A tryptophan in a loop, just ahead of a pair of cysteines, marks one end of this site on a thioredoxin domain-containing protein. The site also takes in a stretch rich in lysine and arginine, followed by a threonine and two glutamines.

Target sequence: MNRIRFVKHIVGAALLAASAATFAGEVPFTQASFDQTVSSGRPAVVYLHASWCPTCRVQKPIVDRLSADPKLKQVTIFIADYDAEAKLKRELKVTQQSTFVVFKDGHEVARSTGQTQEATIRAVFEQAL

Starting minibinder, 73 residues: MKEKELEELFRRAEKYEKTLYENGGFDDEAFEIMEKFNKEQNRYLYQGYSYEEAKEELEELVDKLYEKYKKAQ

The two are predicted to dock like this:
């Protein structure tokens, strides 16, 4: 009984560590980490996402694939909750979910809203490079 | 048809927002109008709000945005 519980806890901890490693290009938005990334001049994309949004449901798998693409590995992709991030939305003047805002060298260089084609979304993300 | 009336409000808001953004008229007030409009639009489209719950607020917001749009043309 006790040996089985300890093995489950150890395995659970190892899986969490592995899961963190698999998200190298995608991170949850925080104001502090976003501000630090952009002010350092590192390439970034902010994705304003809402789970109730049909467009976002199509976009998210595409974003996941792009975040794993070696060409985009240096781009930090921030997943921001559209319903929760009032300060970010005001700073960026984003009024709609399904919006990407792209940063290069410390400033915004592109944005798009509502795109669902992988080639189009990729072209927008590549503006960070 | 009630759905067509709201669809027309949606088209007007999109047009006015785009013009304001392109012509430099998209100030903090326009942002607040559009943020509220998009919130009410999403409540109707995706969150179960009725035409009656949405119509009056959306009309008021579009009319406010239109006043700014006129000045930006």
């Amino acid at each position: 009984m006790n040996r089985i519980r300890f093995v489950k806890h150890i395995v659970g901890a190892a899986l969490l560590a592995a899961s963190a490693a698999t998200f190298a290009g995608e991170v949850p938005f925080t104001q502090a980490s976003f501000d630090q990334t952009v002010s350092s001049g590192r390439p970034a994309v902010v994705y304003l996402h809402a789970s109730w949004c049909p467009t976002c449901r199509v976009q998210k798998p595409i974003v996941d694939r792009l975040s794993a693409d070696p060409k985009l590995k240096q781009v930090t992709i921030f997943i921001a909750d559209y319903d929760a991030e009032a300060k970010l939305k005001r700073e960026l003047k984003v009024t709609q979910q399904s919006t990407f805002v792209v940063f290069k060298d410390g400033h915004e260089v592109a944005r798009s809203t509502g795109q669902t084609q992988e080639a189009t979304i990729r072209a927008v993300f590549e503006q960070a490079l | 048809m009630k759905e067509k009336e709201l669809e027309e409000l949606f088209r007007r808001a999109e047009k006015y927002e785009k013009t304001l953004y392109e012509n430099g008229g998209f100030d903090d007030e326009a942002f607040e109008i559009m943020e509220k409009f998009n919130k009410e639009q999403n409540r109707y489209l995706y969150q179960g709000y009725s035409y009656e719950e949405a119509k009056e607020e959306l009309e008021e917001l579009v009319d406010k945005l239109y006043e700014k749009y006129k000045k930006a043309q």

None of these binders was made or tested, and every structure and binding effect is a prediction. Residues mentioned with numbers below 50 belong to the binder, and the rest to the target. The starting sequence served as the initial working design.

The first design was E17→L/Y46→T. On the binder's first helix, E17 had hydrogen-bonded to the target's T95, while Y46 on the second helix lay against W52 and P54. Predicted affinity was much lower. No reliable binding arrangement emerged, perhaps because leucine cannot make that hydrogen bond and threonine is too small to cover two rings.

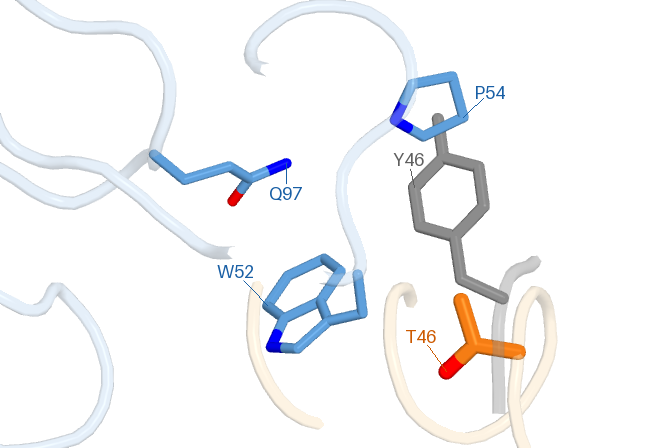
Y46→T near the target's W52, P54 and Q97, overlaid on the earlier pose, with the old side chain gray, the new one orange and target residues blue. Here and below, any dashes link polar atoms that lie close in one sampled model; the text follows the consensus of the predictions, so the two can differ.

D28→E/N38→L changed two positions on the second helix. D28 had no consistent partner, but N38 hydrogen-bonded to Y82, Q97 and the T95 backbone, and touched T95 and Q96. The swaps were predicted to destabilize the complex severely. The binder's placement became uncertain, plausibly because leucine keeps asparagine's approximate size without its polar amide.

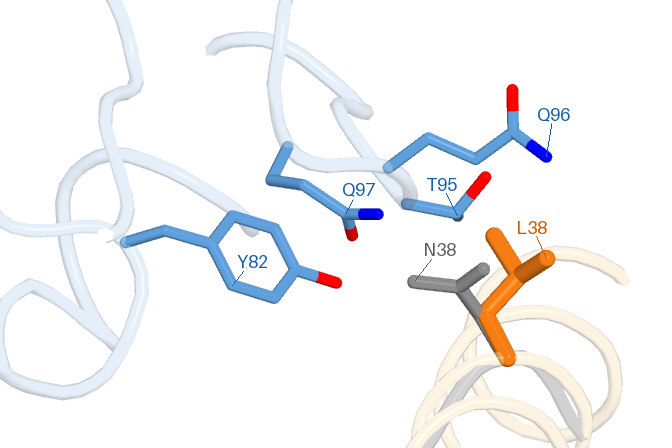
N38→L overlaid on the earlier pose, beside the target's Y82, T95, Q96 and Q97.

N38→S/N42→L replaced that asparagine along with the one a turn later, which rested on W52 and hydrogen-bonded to Q97. The modelled interaction got far weaker, and no dependable pose was found. Short serine and nonpolar leucine probably could not rebuild the network of two amides.

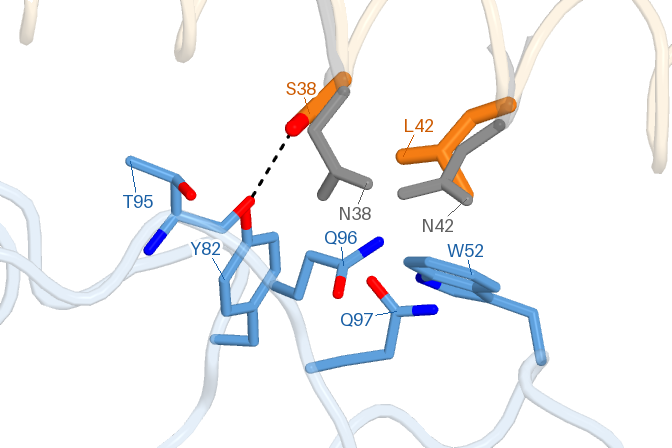
N38→S/N42→L with the target's W52, Y82, T95, Q96 and Q97.

Next came F31→L/E32→L, also on the second helix. F31 had nestled among K89, R90, K93 and T95, and E32 formed a salt bridge with R90. This was predicted to diminish binding sharply, and the docking was unresolved. Lysine and arginine offer both greasy stems and charged tips, and the pair may have lost grip on both.

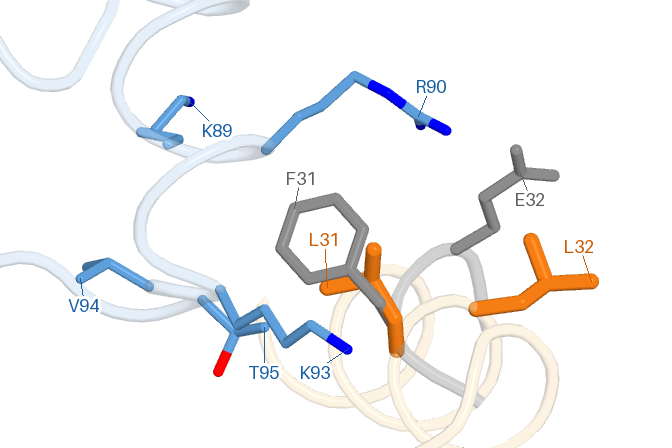
F31→L/E32→L with the target's K89, R90, K93, V94 and T95.

F31→L/M34→F removed the same ring and put one at position 34, where methionine had touched T95. Predicted affinity fell. Again there was no trustworthy pose, suggesting that a ring one turn away could not stand in for F31.

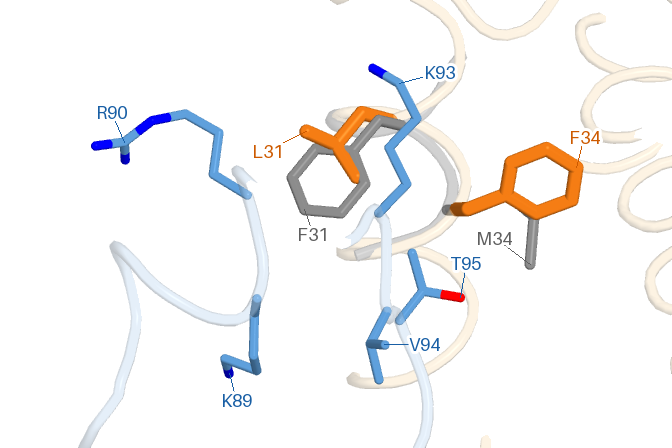
F31→L/M34→F with the target's K89, R90, K93, V94 and T95.

E3→K/Q47→K altered a first-helix residue and a loop residue, neither in regular contact with the target. The modelled interaction got stronger, and this became the working design. Neither lysine found a steady partner here, so the contacts did not explain the gain.

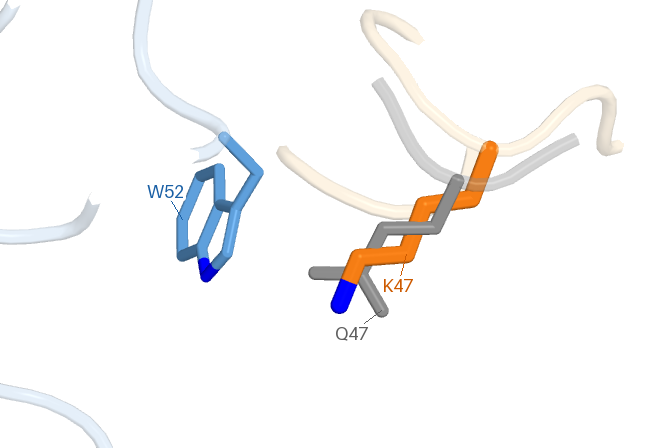
Q47→K and the target's W52.

In Y21→K/Q41→K, the first-helix tyrosine had lain against R111 and hydrogen-bonded to it, while the second-helix glutamine only grazed Q96. The pair was predicted to boost binding greatly, and both swaps were carried forward. K21 hydrogen-bonded to the K93 backbone, K41 had no lasting contact, and N38 stopped packing against T95. The new backbone bond may have outweighed K21's proximity to the positive R111, though neither swap was tried alone.

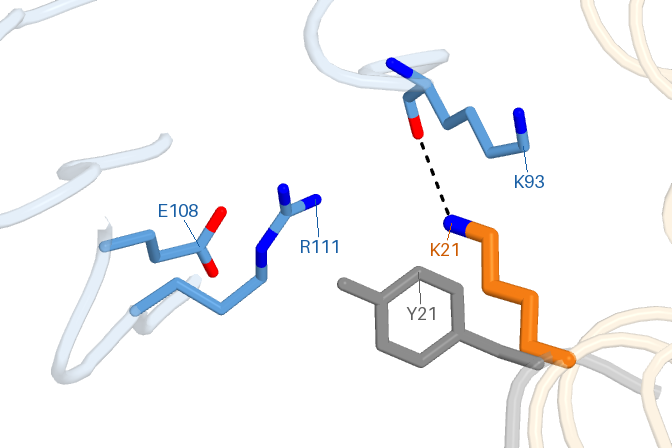
Y21→K with the target's K93, E108 and R111.

E17→D/D28→S shortened the glutamate bonded to T95 and replaced an aspartate that by then brushed R90. Predicted affinity dropped steeply. Neither new residue held a contact. Aspartate keeps the charge but is one carbon shorter, so reach may matter at position 17.

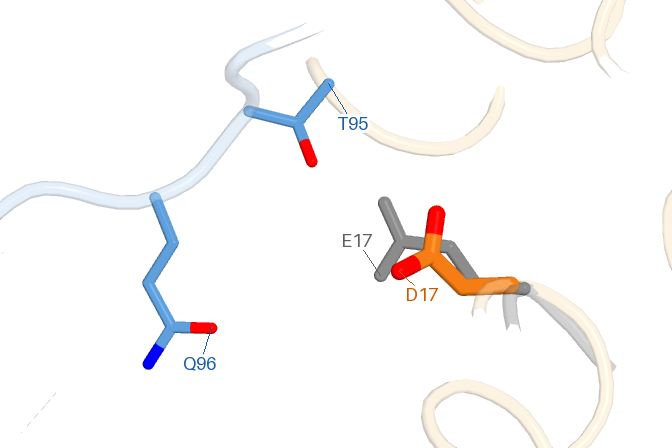
E17→D with the target's T95 and Q96.

E8→R/E14→V replaced two first-helix glutamates with no stable target contacts. The swaps were predicted to destabilize the complex substantially. The binder shifted, with V14 just skimming P54 and R8 finding no partner. Added positive charge near a basic site might have contributed, but the earlier gains with lysines made charge alone a poor explanation.

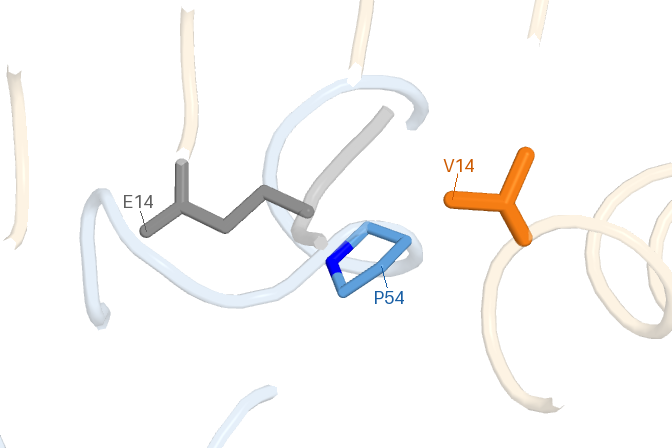
E14→V near the target's P54, with the old binder overlaid on the new pose.

E17→Y/E32→N exchanged the glutamates that engaged T95 and R90. The modelled interaction became much weaker. Y17 merely leaned on T95, N32 made a hydrogen bond to R90, and K21 lost its bond to the K93 backbone. D28 gained a salt bridge with R90, which apparently did not compensate.

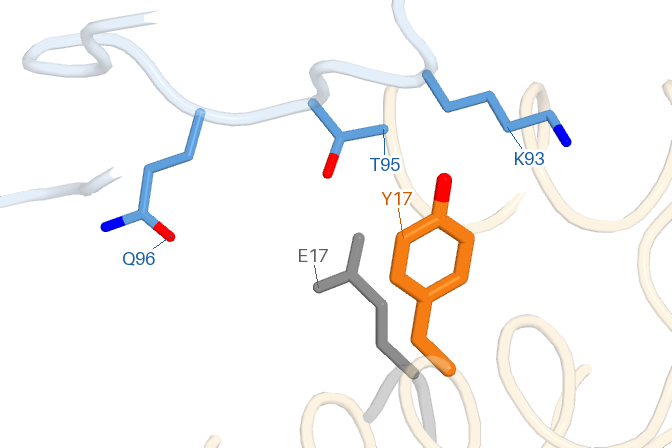
E17→Y with the target's K93, T95 and Q96.

E17→I/E32→L put hydrophobic residues in place of those same partners of T95 and R90. A large loss of binding was predicted. Neither newcomer engaged the target, and although D28 paired with K93, K21 moved off K93 and R111 and N38 lost a hydrogen bond to T95. Removing the two polar anchors seemed to loosen their neighbours too.

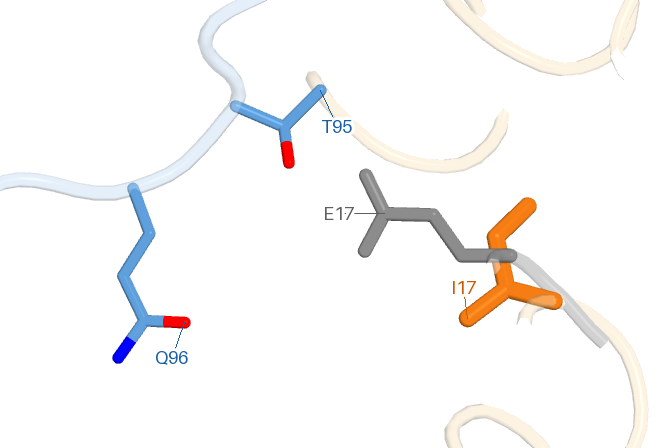
E17→I with the target's T95 and Q96.

N38→E/N42→Y enlarged both asparagines, of which N38 now bonded to T95 and its backbone, while N42 still met W52 and Q97. Predicted affinity was far lower. E38 only rested against Q96, while Y42 lay on W52 and bonded to its backbone. D28 bridged to R90, but Y46 and K47, both on W52 in the working design, left it. The bulky tyrosine may have crowded them out.

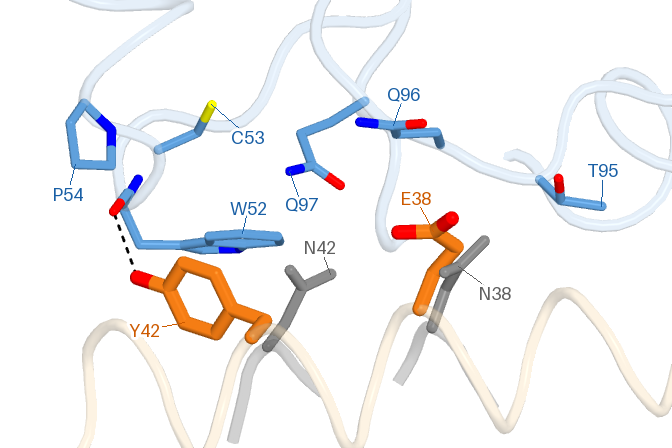
N38→E/N42→Y with the target's W52, P54, T95, Q96 and Q97.

F31→I/E32→Q revisited the ring among K89, R90, K93 and T95 and the acid paired with R90. It was predicted to diminish binding heavily. I31 reached only K93 and Q32 held nothing, while K21 and F26 both let go of K93. A smaller, branched side chain and a neutral amide probably left this patch poorly anchored.

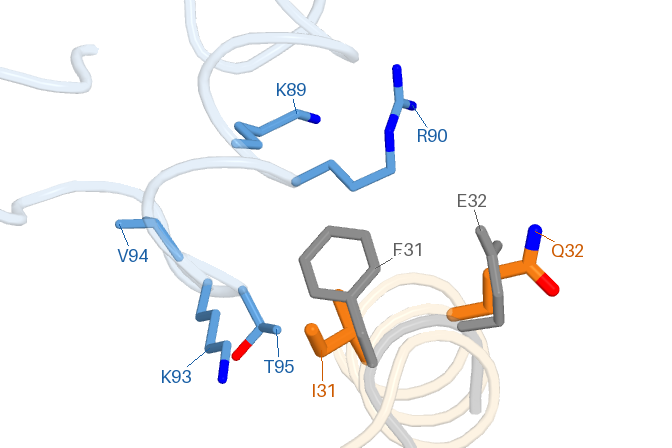
F31→I/E32→Q with the target's K89, R90, K93, V94 and T95.

E32→R/E35→K reversed the charges of the second-helix glutamates bridging to R90 and K89. The modelled interaction weakened drastically. The binder had no well-defined placement, as might be expected when two attractions become repulsions.

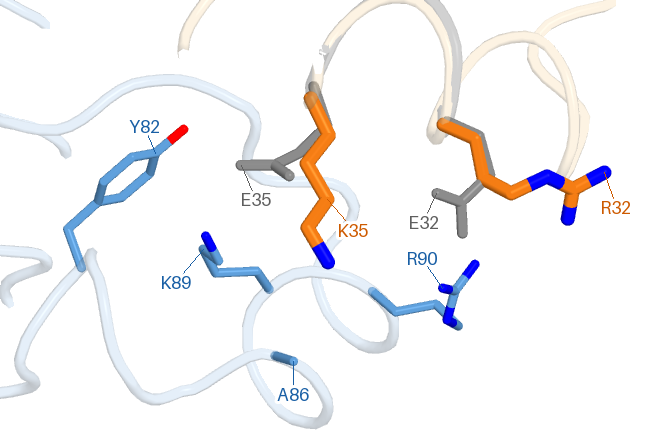
E32→R/E35→K overlaid on the earlier pose, near the target's A86, K89 and R90.

F26→L/Y49→A trimmed two loop aromatics, F26 lying against K93 and Y49 lacking a regular contact. Predicted affinity was lower. L26 bonded to K93 through its own backbone, A49 stayed unengaged, and salt bridges appeared from D28 to K93 and from K47 to D83. However, K21 left K93 and R111, and N38 lost a bond to T95, so the F26 ring may have helped hold that region together.

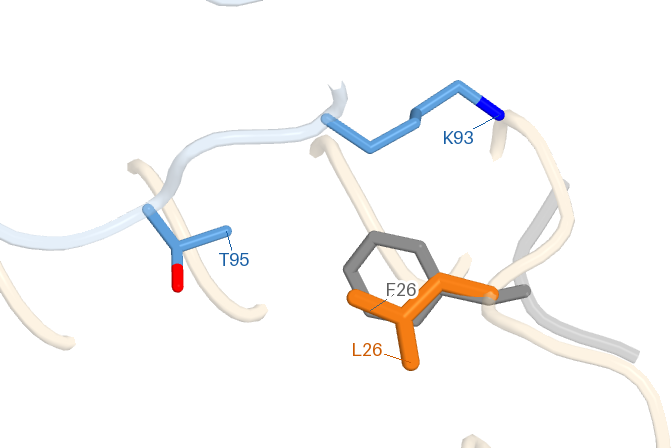
F26→L with the target's K93 and T95.

F31→W/E35→V changed the ring among K89, R90, K93 and T95, together with K89's salt-bridge partner. The pair was predicted to stabilize the complex and entered the working design. W31 kept the packing on all three basic residues and added hydrogen bonds to the backbones of K89 and V94. V35 and F26 now touched T95, although N38 gave up one bond to it. The indole, a broad ring with a hydrogen-bond donor, was a plausible source of the gain, but valine's share could not be separated.

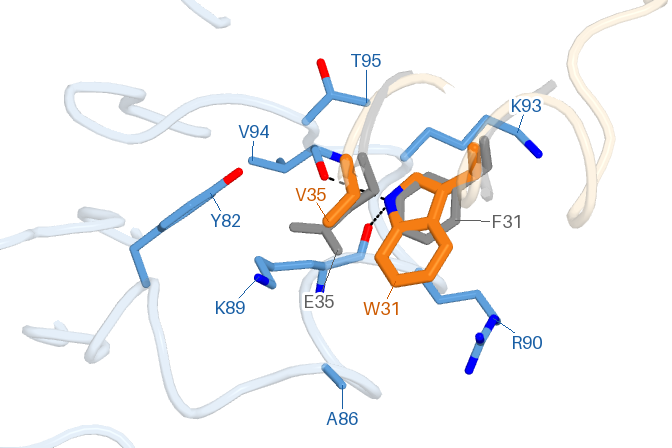
F31→W/E35→V with the target's K89, R90, K93, V94 and T95.

W31→Y/N42→W replaced that backbone-bonded indole and the asparagine contacting W52 and Q97. The modelled interaction got weaker. Y31 packed among K89, R90, K93 and T95 but bonded to the R90 backbone instead. W42 lay on W52 without the Q97 bond, and K47 lost touch with W52. Either the altered bonding at 31 or the bulk at 42 could have been responsible.

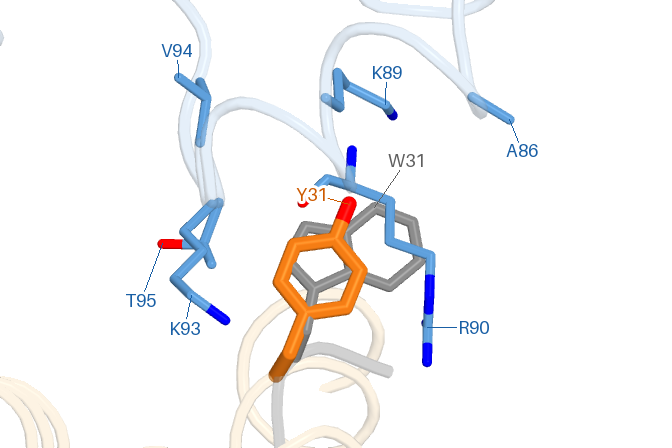
W31→Y with the target's K89, R90, K93, V94 and T95.

The best design therefore carried E3→K/Y21→K/F31→W/E35→V/Q41→K/Q47→K. Its predicted affinity was much higher than the start's, and its interface was modelled with confidence.

Final sequence: MKKKELEELFRRAEKYEKTLKENGGFDDEAWEIMVKFNKEKNRYLYKGYSYEEAKEELEELVDKLYEKYKKAQ

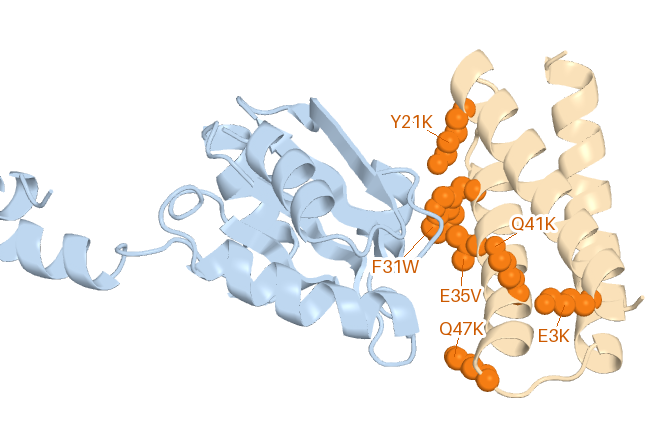
The whole final complex, with the target pale blue, the binder pale orange and side chains that differ from the start as orange spheres.

Because swaps always came in pairs, the lessons for single positions remain inferences. Against the target's K89, R90 and K93, the predictions favor a large aromatic at binder position 31, especially tryptophan with its backbone bonds, supported by F26, an acidic E32 and a K21 that reaches the K93 backbone. Around T95, they favor a full-length glutamate at 17 and asparagine at 38, with M34 and V35 as nonpolar packing. At W52, they favor a compact asparagine at 42 that also bonds to Q97, and an aromatic Y46 covering W52 and P54, with K47 alongside. They argue against aliphatic residues at 31, loss of the acid at 32, positive charges at both 32 and 35, replacing either asparagine, and changing the first-helix glutamates at 8 and 14 together, even though those made no steady contact.